Substitutions in a minibinder against a Wphvirus DNA binding protein

The target, a Wphvirus DNA binding protein or one domain of it: MIRAEAAKEITIESRLDEKNINLCDVDSHLEYLIKNAAENGKNELKITQDQMKNCEGLFNCCHDRILRNVLRERYESMGYQVRFNRDNRYKLSDLILNWG

The starting design, an 83-residue minibinder: GSASPAIRALFRRLLRPHIYEQIKKGKLKKLSEAEIQQIEQELEKKNEKQIAKIEKQKDPKKIVKKLKDKIQRLVKILILILQ

Folding the sequences together gives this model.
């Protein structure tokens, strides 16, 4: 009998494959935006839903409940505070990465 | 499409050292050469479509980076299953 940990990792891999998501591409996109924000003296990056569309992998992760948690855990492990804000219709409106 | 022989060879060349590393770290039990070869063949076959998609990236550095990232997750699954 497989452990829940194994099943969870298999689910994550299956969803990444299904949606053709490369987390390396998401990392690179966010790193570019983070560097720009930091160079302008900011302690956070706020990415609106429209801006998420500039990186297909980021958009797809943010619109999948399981993959949102994968992104949260990934960037929290790198030291960021990660928040997913919703609008008044409870739809995802923003992703926030905060480092200060 | 199907993965080319070149990208399959690259996948195996990146996969095998990672498996040996986990055995050295004690995260995987010692496996025979035949068992490792079987694991490599199974993982390559199960992931052929995704490996082929990665091959479409023309930049060799990006191909290697994406393969390594996927291999890391596949080996994590392998460790969890073989415990």
């Amino acid at each position: 009998m497989i452990r829940a940990e194994a099943a969870k990792e298999i689910t994550i891999e299956s969803r990444l494959d299904e949606k053709n998501i490369n987390l390396c591409d998401v990392d690179s996109h966010l790193e570019y935006l983070i560097k720009n924000a930091a160079e302008n003296g900011k302690n956070e990056l706020k990415i609106t839903q429209d801006q998420m569309k500039n990186c297909e992998g980021l958009f797809n992760c943010c619109h999948d409940r399981i993959l949102r948690n994968v992104l949260r855990e990934r960037y929290e492990s790198m030291g960021y505070q990660v928040r997913f804000n919703r609008d008044n219709r409870y739809k995802l409106s923003d992703l926030i990465l905060n480092w200060g | 499409g199907s993965a080319s022989p070149a990208i399959r060879a690259l996948f195996r060349r990146l996969l095998r050292p990672h498996i040996y590393e986990q055995i050295k770290k004690g995260k995987l039990k010692k496996l025979s050469e035949a068992e490792i070869q079987q694991i490599e063949q199974e993982l390559e076959k199960k992931n052929e479509k995704q490996i082929a998609k990665i091959e479409k990236q023309k930049d060799p550095k990006k191909i290697v980076k994406k393969l390594k990232d996927k291999i890391q997750r596949l080996v994590k699954i392998l460790i969890l299953i073989l415990q």

The site lay along an acidic target helix bearing Glu5, Glu9, Glu13 and Asp17, with Ala6, Ile10 and Leu16 providing nonpolar surface. It continued through the loop at Asn20 and Asn22 to Cys24 and Asp25, with target Arg74 nearby. The binder met it mainly through its third helix. All structures and binding effects here are model predictions, and experiments might show otherwise.

The first step combined Gln50His, Lys66Leu and Ile77Phe in the binder. Gln50 had rested on target Asp17, Lys66 on Asn22 with a salt bridge to Asp25, and Ile77 on Glu9, Ile10 and Glu13. Computationally, this binder bound far less favorably than the starting design. It could not be placed reliably on the target, and no single substitution could be blamed.

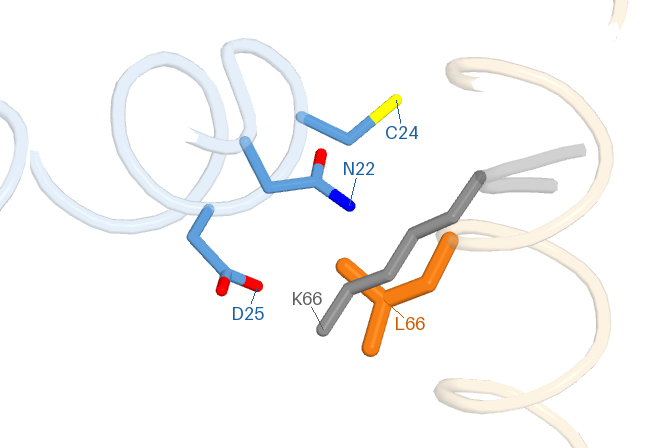
Lys66Leu, with the old side chain gray, the new one orange, and target Asn22, Cys24 and Asp25 blue. Dashes in these pictures mark polar contacts in a single prediction; some don't hold up in repeat predictions, and the text doesn't count them.

Next came Lys53Arg, Ile77Lys and Leu80Ile. Lys53 had grazed target Asp17 and Asn20, while Ile77 and Leu80 covered the target helix from Glu5 to Glu13. In this variant, predicted recognition was much poorer, with no dependable binding mode. A lysine against nonpolar target Ile10 may have been costly despite the surrounding acids, though its effect was not isolated.

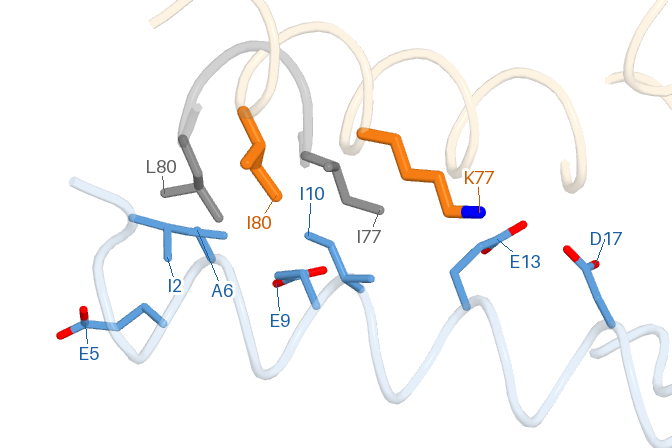
Leu80Ile and Ile77Lys beside target Ala6, Glu9, Ile10 and Glu13.

Asn47Asp, Ile77Thr and Gln83Thr changed the same isoleucine and two residues that only brushed the target, Asn47 at Asp17 and Gln83 at Arg3. Given these, the model expected greatly diminished binding and left the complex uncertain. Lost nonpolar surface or an added acid near target Asp17 could have contributed.

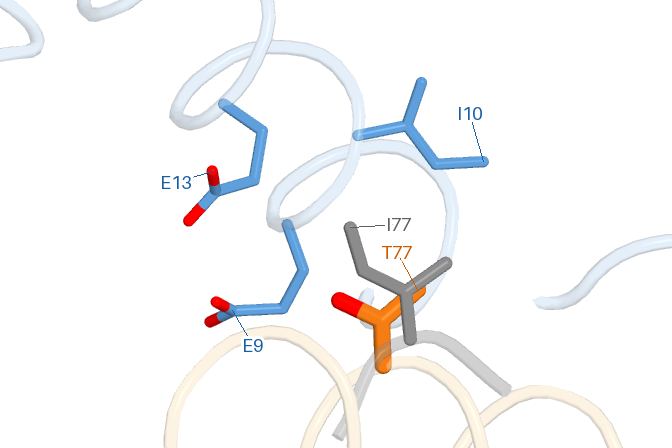
Ile77Thr with target Glu9, Ile10 and Glu13.

Gln50Pro, Lys53Arg and Lys65Ala altered two second-helix residues beside target Asp17 and a lysine lying against target Cys24. Under these substitutions, predicted binding was better, and this became the best design so far. Pro50 still sat on Asp17, Ala65 scarcely reached Cys24, and Arg53 hydrogen-bonded to target Asn20 and the Asp17 backbone. Arginine's longer reach and extra donors offer a plausible explanation, but the gain belongs to the three together.

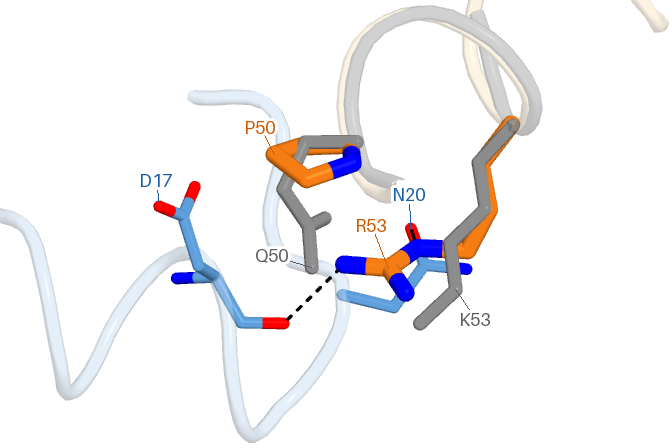
Lys53Arg and Gln50Pro with target Asp17 and Asn20.

That binder then received Arg53Gly, Lys76Arg and Leu80Ala, replacing the new hydrogen-bond donor, a lysine paired with target Glu9, and the leucine over target Glu5, Ala6 and Glu9. The computed outcome was a steep decline, without a trustworthy complex. Stripping side chains from both ends of the interface probably removed too much.

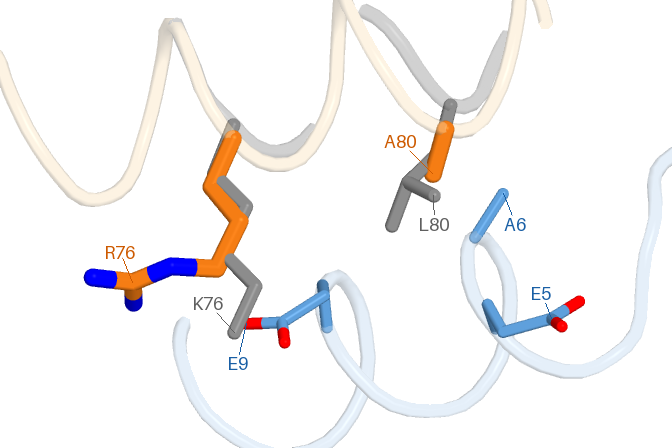
Leu80Ala and Lys76Arg with target Glu5, Ala6 and Glu9.

Lys70Arg exchanged the lysine that formed salt bridges with target Glu13 and Asp17. Computationally, this binder bound far less favorably than the best design so far, and its position was unresolved. Since the charge was preserved, the fit of lysine's compact amino group between the acids probably mattered.

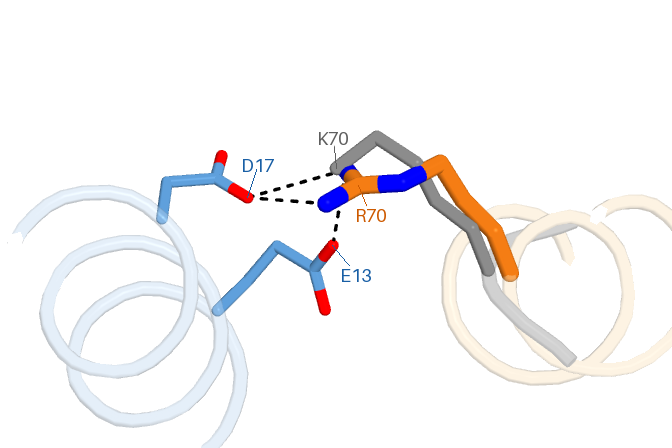
Lys70Arg with target Glu13 and Asp17.

Ile77Asn changed only the residue lying on target Glu9, Ile10 and Glu13. In this variant, modelled recognition was much poorer, and no convincing arrangement emerged. Asparagine is similar in size but polar, suggesting that Ile10 and the glutamates' carbon stems need a hydrophobic partner.

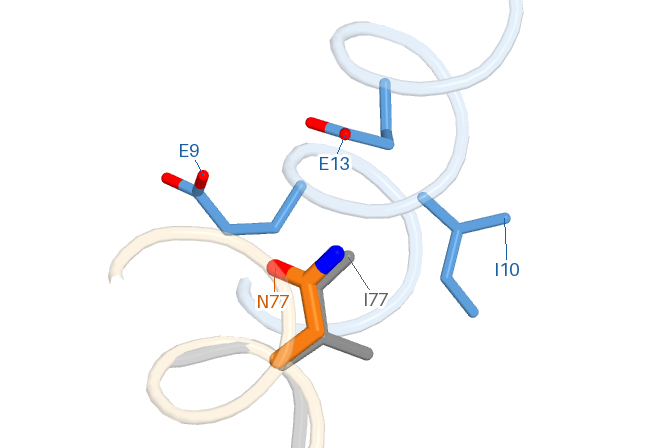
Ile77Asn with target Glu9, Ile10 and Glu13.

Arg13Lys fell in the binder's first helix, at a position with no persistent target contact. Given this substitution, the model expected essentially unaltered binding. The lysine also stayed off the interface, and Arg13 was kept.

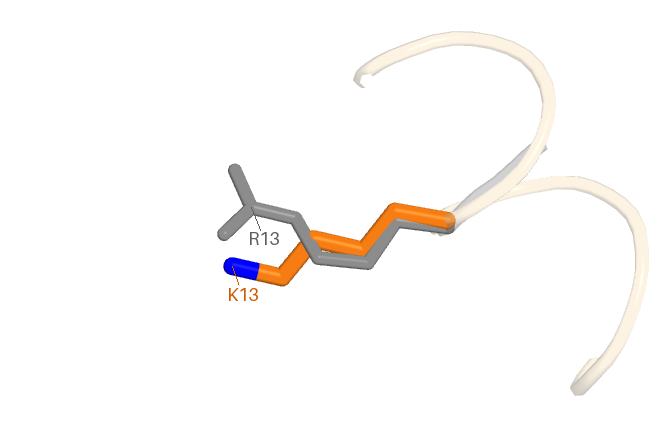
Arg13Lys, with no target residue near enough to draw.

Lys70Tyr returned to the lysine between target Glu13 and Asp17. Under it, predicted binding was far worse, with no reliable placement. Tyrosine is bulky and cannot form those salt bridges; taken with the arginine result, this suggested a need for both lysine's charge and its shape.

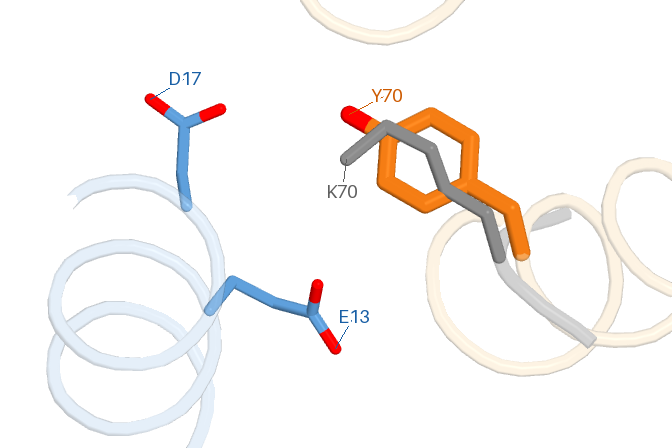
Lys70Tyr with target Glu13 and Asp17.

Val64Ala shortened a third-helix residue that had no regular partner on the target. The computed outcome was no appreciable change. Alanine found no partner either, and the valine stayed.

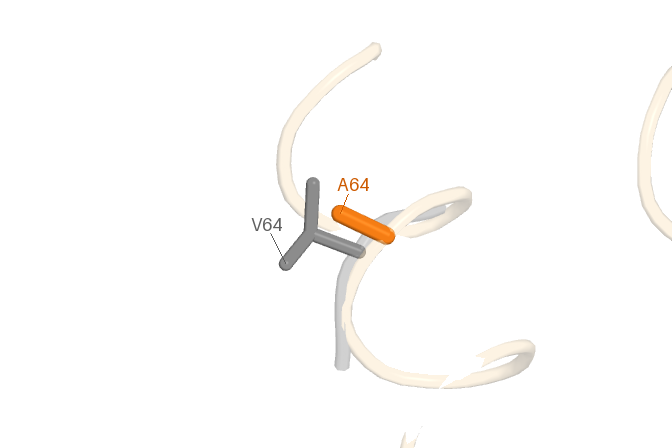
Val64Ala, with no target residue in drawing range.

Lys66Phe replaced a lysine that lay against target Asn22 and Cys24 and paired with Asp25. Computationally, the binder carrying it bound more favorably, and it became the best design so far. Phe66 rested on Asn22 without the salt bridge, while binder Ala65 now settled against Cys24. A ring against the loop, with closer packing next door, was apparently worth more than the ion pair.

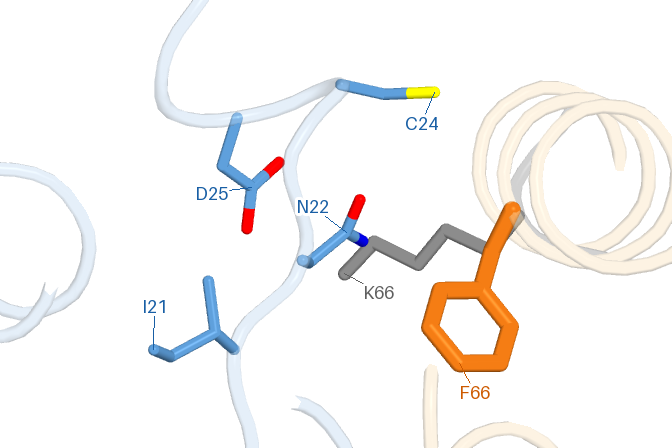
Lys66Phe with target Ile21, Asn22, Cys24 and Asp25.

Leu74Met changed the binder leucine that leaned on target Glu13. In this variant, predicted recognition was poorer. Methionine made only glancing contact with Glu13, perhaps because its flexible, unbranched chain filled the space less well.

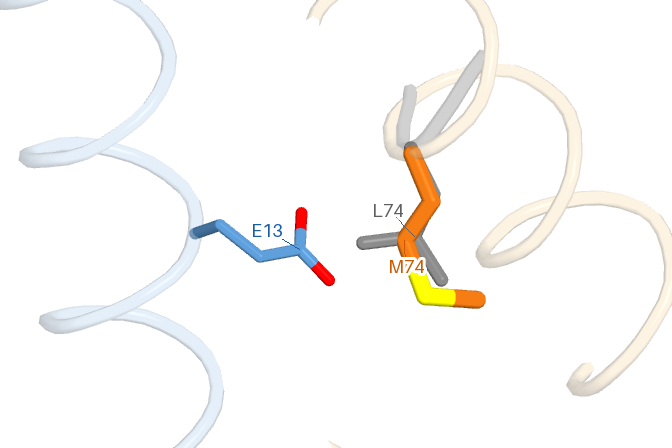
Leu74Met with target Glu13.

Ile81Val trimmed a residue that just reached target Ala6 and Ile10. Given this substitution, expected binding was about the same. Valine skimmed only Ala6, suggesting that the Ile10 contact contributed little, and Ile81 was retained.

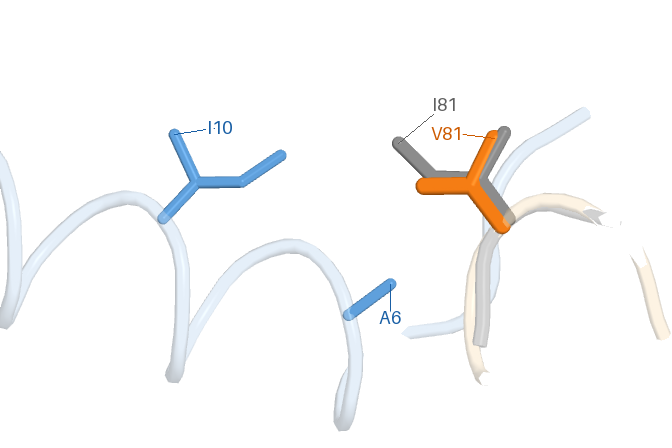
Ile81Val with target Ala6 and Ile10.

Arg73Tyr removed an arginine that lay across target Glu13 and Leu16 and formed a salt bridge with Glu13, albeit close to the positive charge of target Arg74. Under this substitution, predicted binding was far worse, and the complex was ill defined. The arginine's pairing and packing presumably outweighed any repulsion.

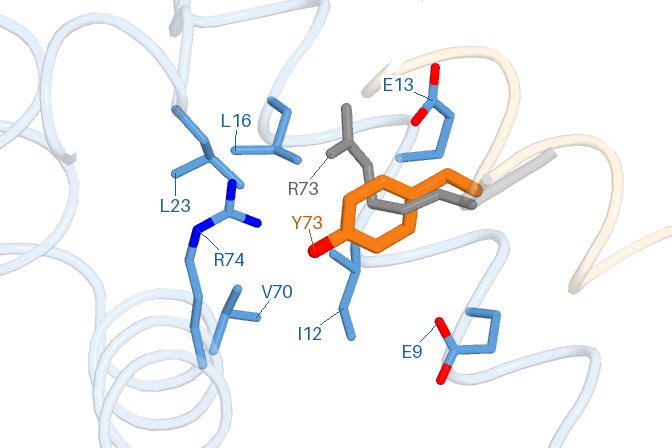
Arg73Tyr with target Glu13, Leu16, Leu23 and Arg74.

Arg53Asn, Asp69Ala and Ile81Phe were then made together. Arg53 had hydrogen-bonded to target Asp17 and Asn20, Asp69 had touched Cys24 and paired with Arg74, and Ile81 had brushed Ala6 and Ile10. The computed outcome was a large decline. Asn53 touched Asn20 without the hydrogen bonds, and Ala69 lost the salt bridge and hardly reached Cys24. Phe81 packed against target Ile2 and Ile10, but binder Ala65 and Leu80 lost their packing on Cys24 and Glu9, respectively. The missing polar bonds are a likely cause, though the three effects cannot be separated.

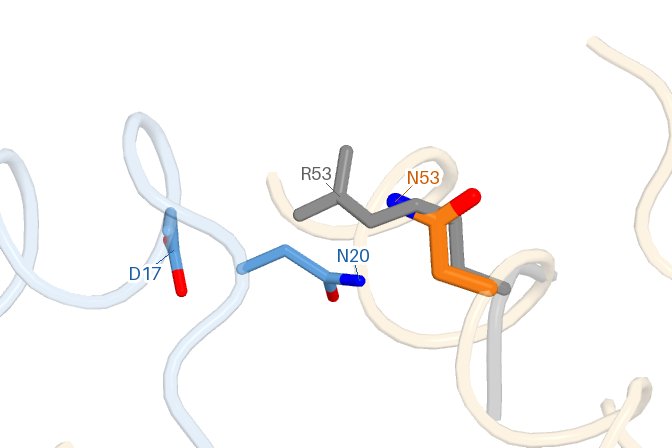
Arg53Asn with target Asp17 and Asn20.

Ile81Gln put a polar group at the light contact with target Ala6 and Ile10. Computationally, this binder bound comparably to the best design so far, which was kept. Glutamine touched both just as lightly, as might be expected at an exposed rim.

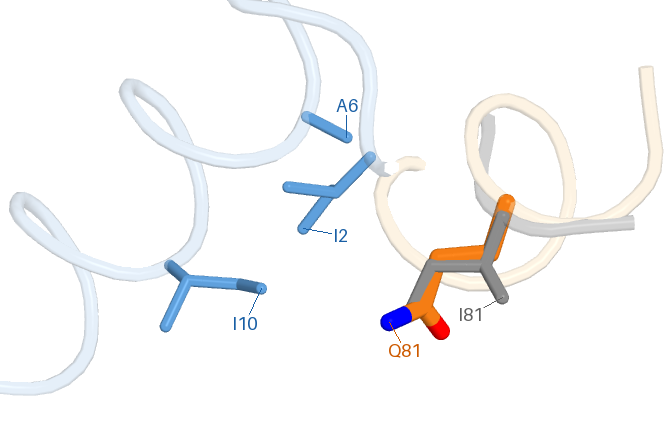
Ile81Gln with target Ile2, Ala6 and Ile10.

Ile81Leu moved the branch point of that same residue beside target Ala6 and Ile10. In this variant, predicted recognition was intact but no better. Leucine packed against target Ile2 and Ala6, so closer contact here brought no evident benefit, and it was not carried forward.

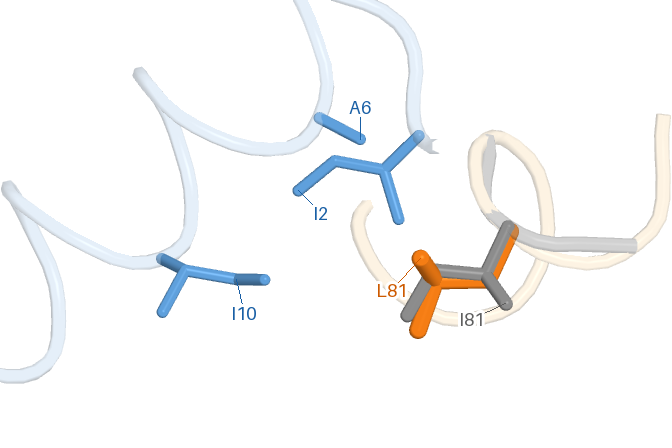
Ile81Leu with target Ile2, Ala6 and Ile10.

Lys76His replaced the lysine that both lay along target Glu9 and paired with its charge. Given this substitution, the model expected roughly unaltered binding, and Lys76 remained. Histidine kept the packing without the salt bridge, implying that this ion pair was dispensable.

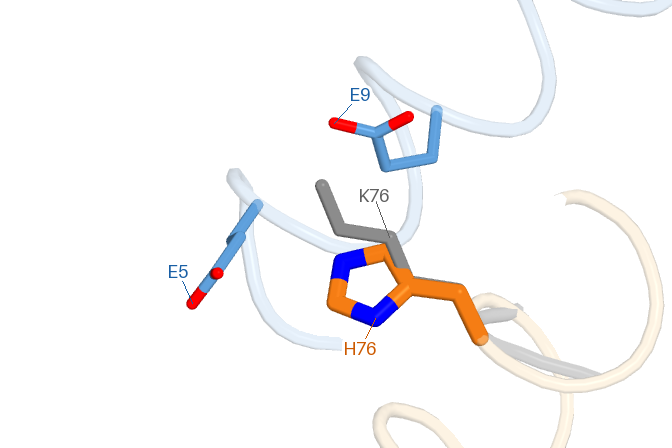
Lys76His with target Glu5 and Glu9.

Pro50Val, Leu74Phe and Ile77Tyr changed the residues resting, in turn, on target Asp17, on Glu13, and on Glu9 and Ile10. Under these substitutions, predicted binding was far worse. Val50 held its contact and Tyr77 added target Ala6, but Phe74 lost steady contact, while binder Arg73 came off Leu16 and Leu80 off Glu9. The two rings may have been too bulky for the helices to sit closely, although neither was tested alone.

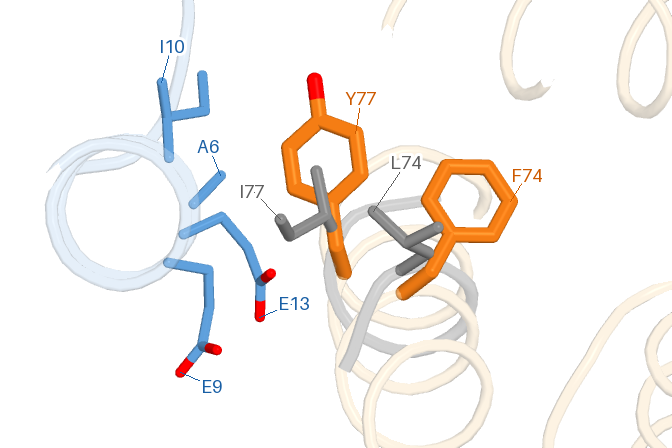
Ile77Tyr and Leu74Phe with target Ala6, Glu9, Ile10 and Glu13.

The best design overall carried Gln50Pro, Lys53Arg, Lys65Ala and Lys66Phe. It was predicted to bind far better than the start, with a confidently modelled interface.

Its sequence: GSASPAIRALFRRLLRPHIYEQIKKGKLKKLSEAEIQQIEQELEKKNEKPIARIEKQKDPKKIVAFLKDKIQRLVKILILILQ

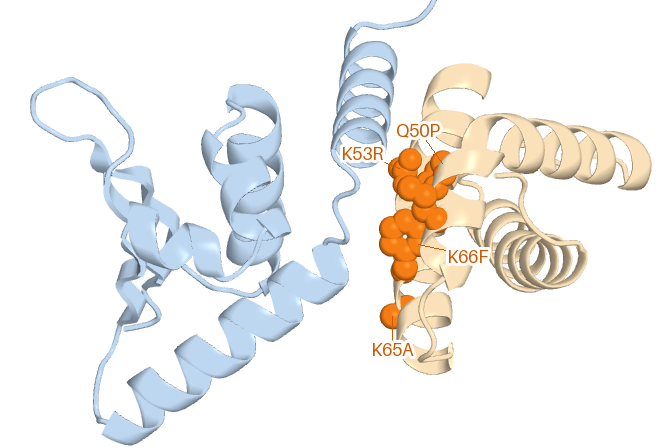
The final complex, with the target pale blue, the binder pale orange and the side chains that differ from the start as orange spheres.

For this target, the predictions favor a binder helix that pairs with the central acids and closely covers the nonpolar surface beside them. That means lysine at binder position 70 between target Glu13 and Asp17, arginine at 73 across Glu13 and Leu16, and branched hydrophobic residues, leucine at 74 and isoleucine at 77. At the target's loop they favor phenylalanine at 66 and, as a set, Pro50, Ala65 and a hydrogen-bonding Arg53. Binder Leu80, and Asp69 opposite target Arg74, also look worth keeping, although they were changed only in combinations.

Binder positions 13, 64, 76 and 81 tolerated the single substitutions tried. The predictions argue against a polar residue at 77, methionine at 74 and aromatic bulk in the middle of the interface, and against assuming that a matching charge is enough, since even arginine could not stand in for Lys70.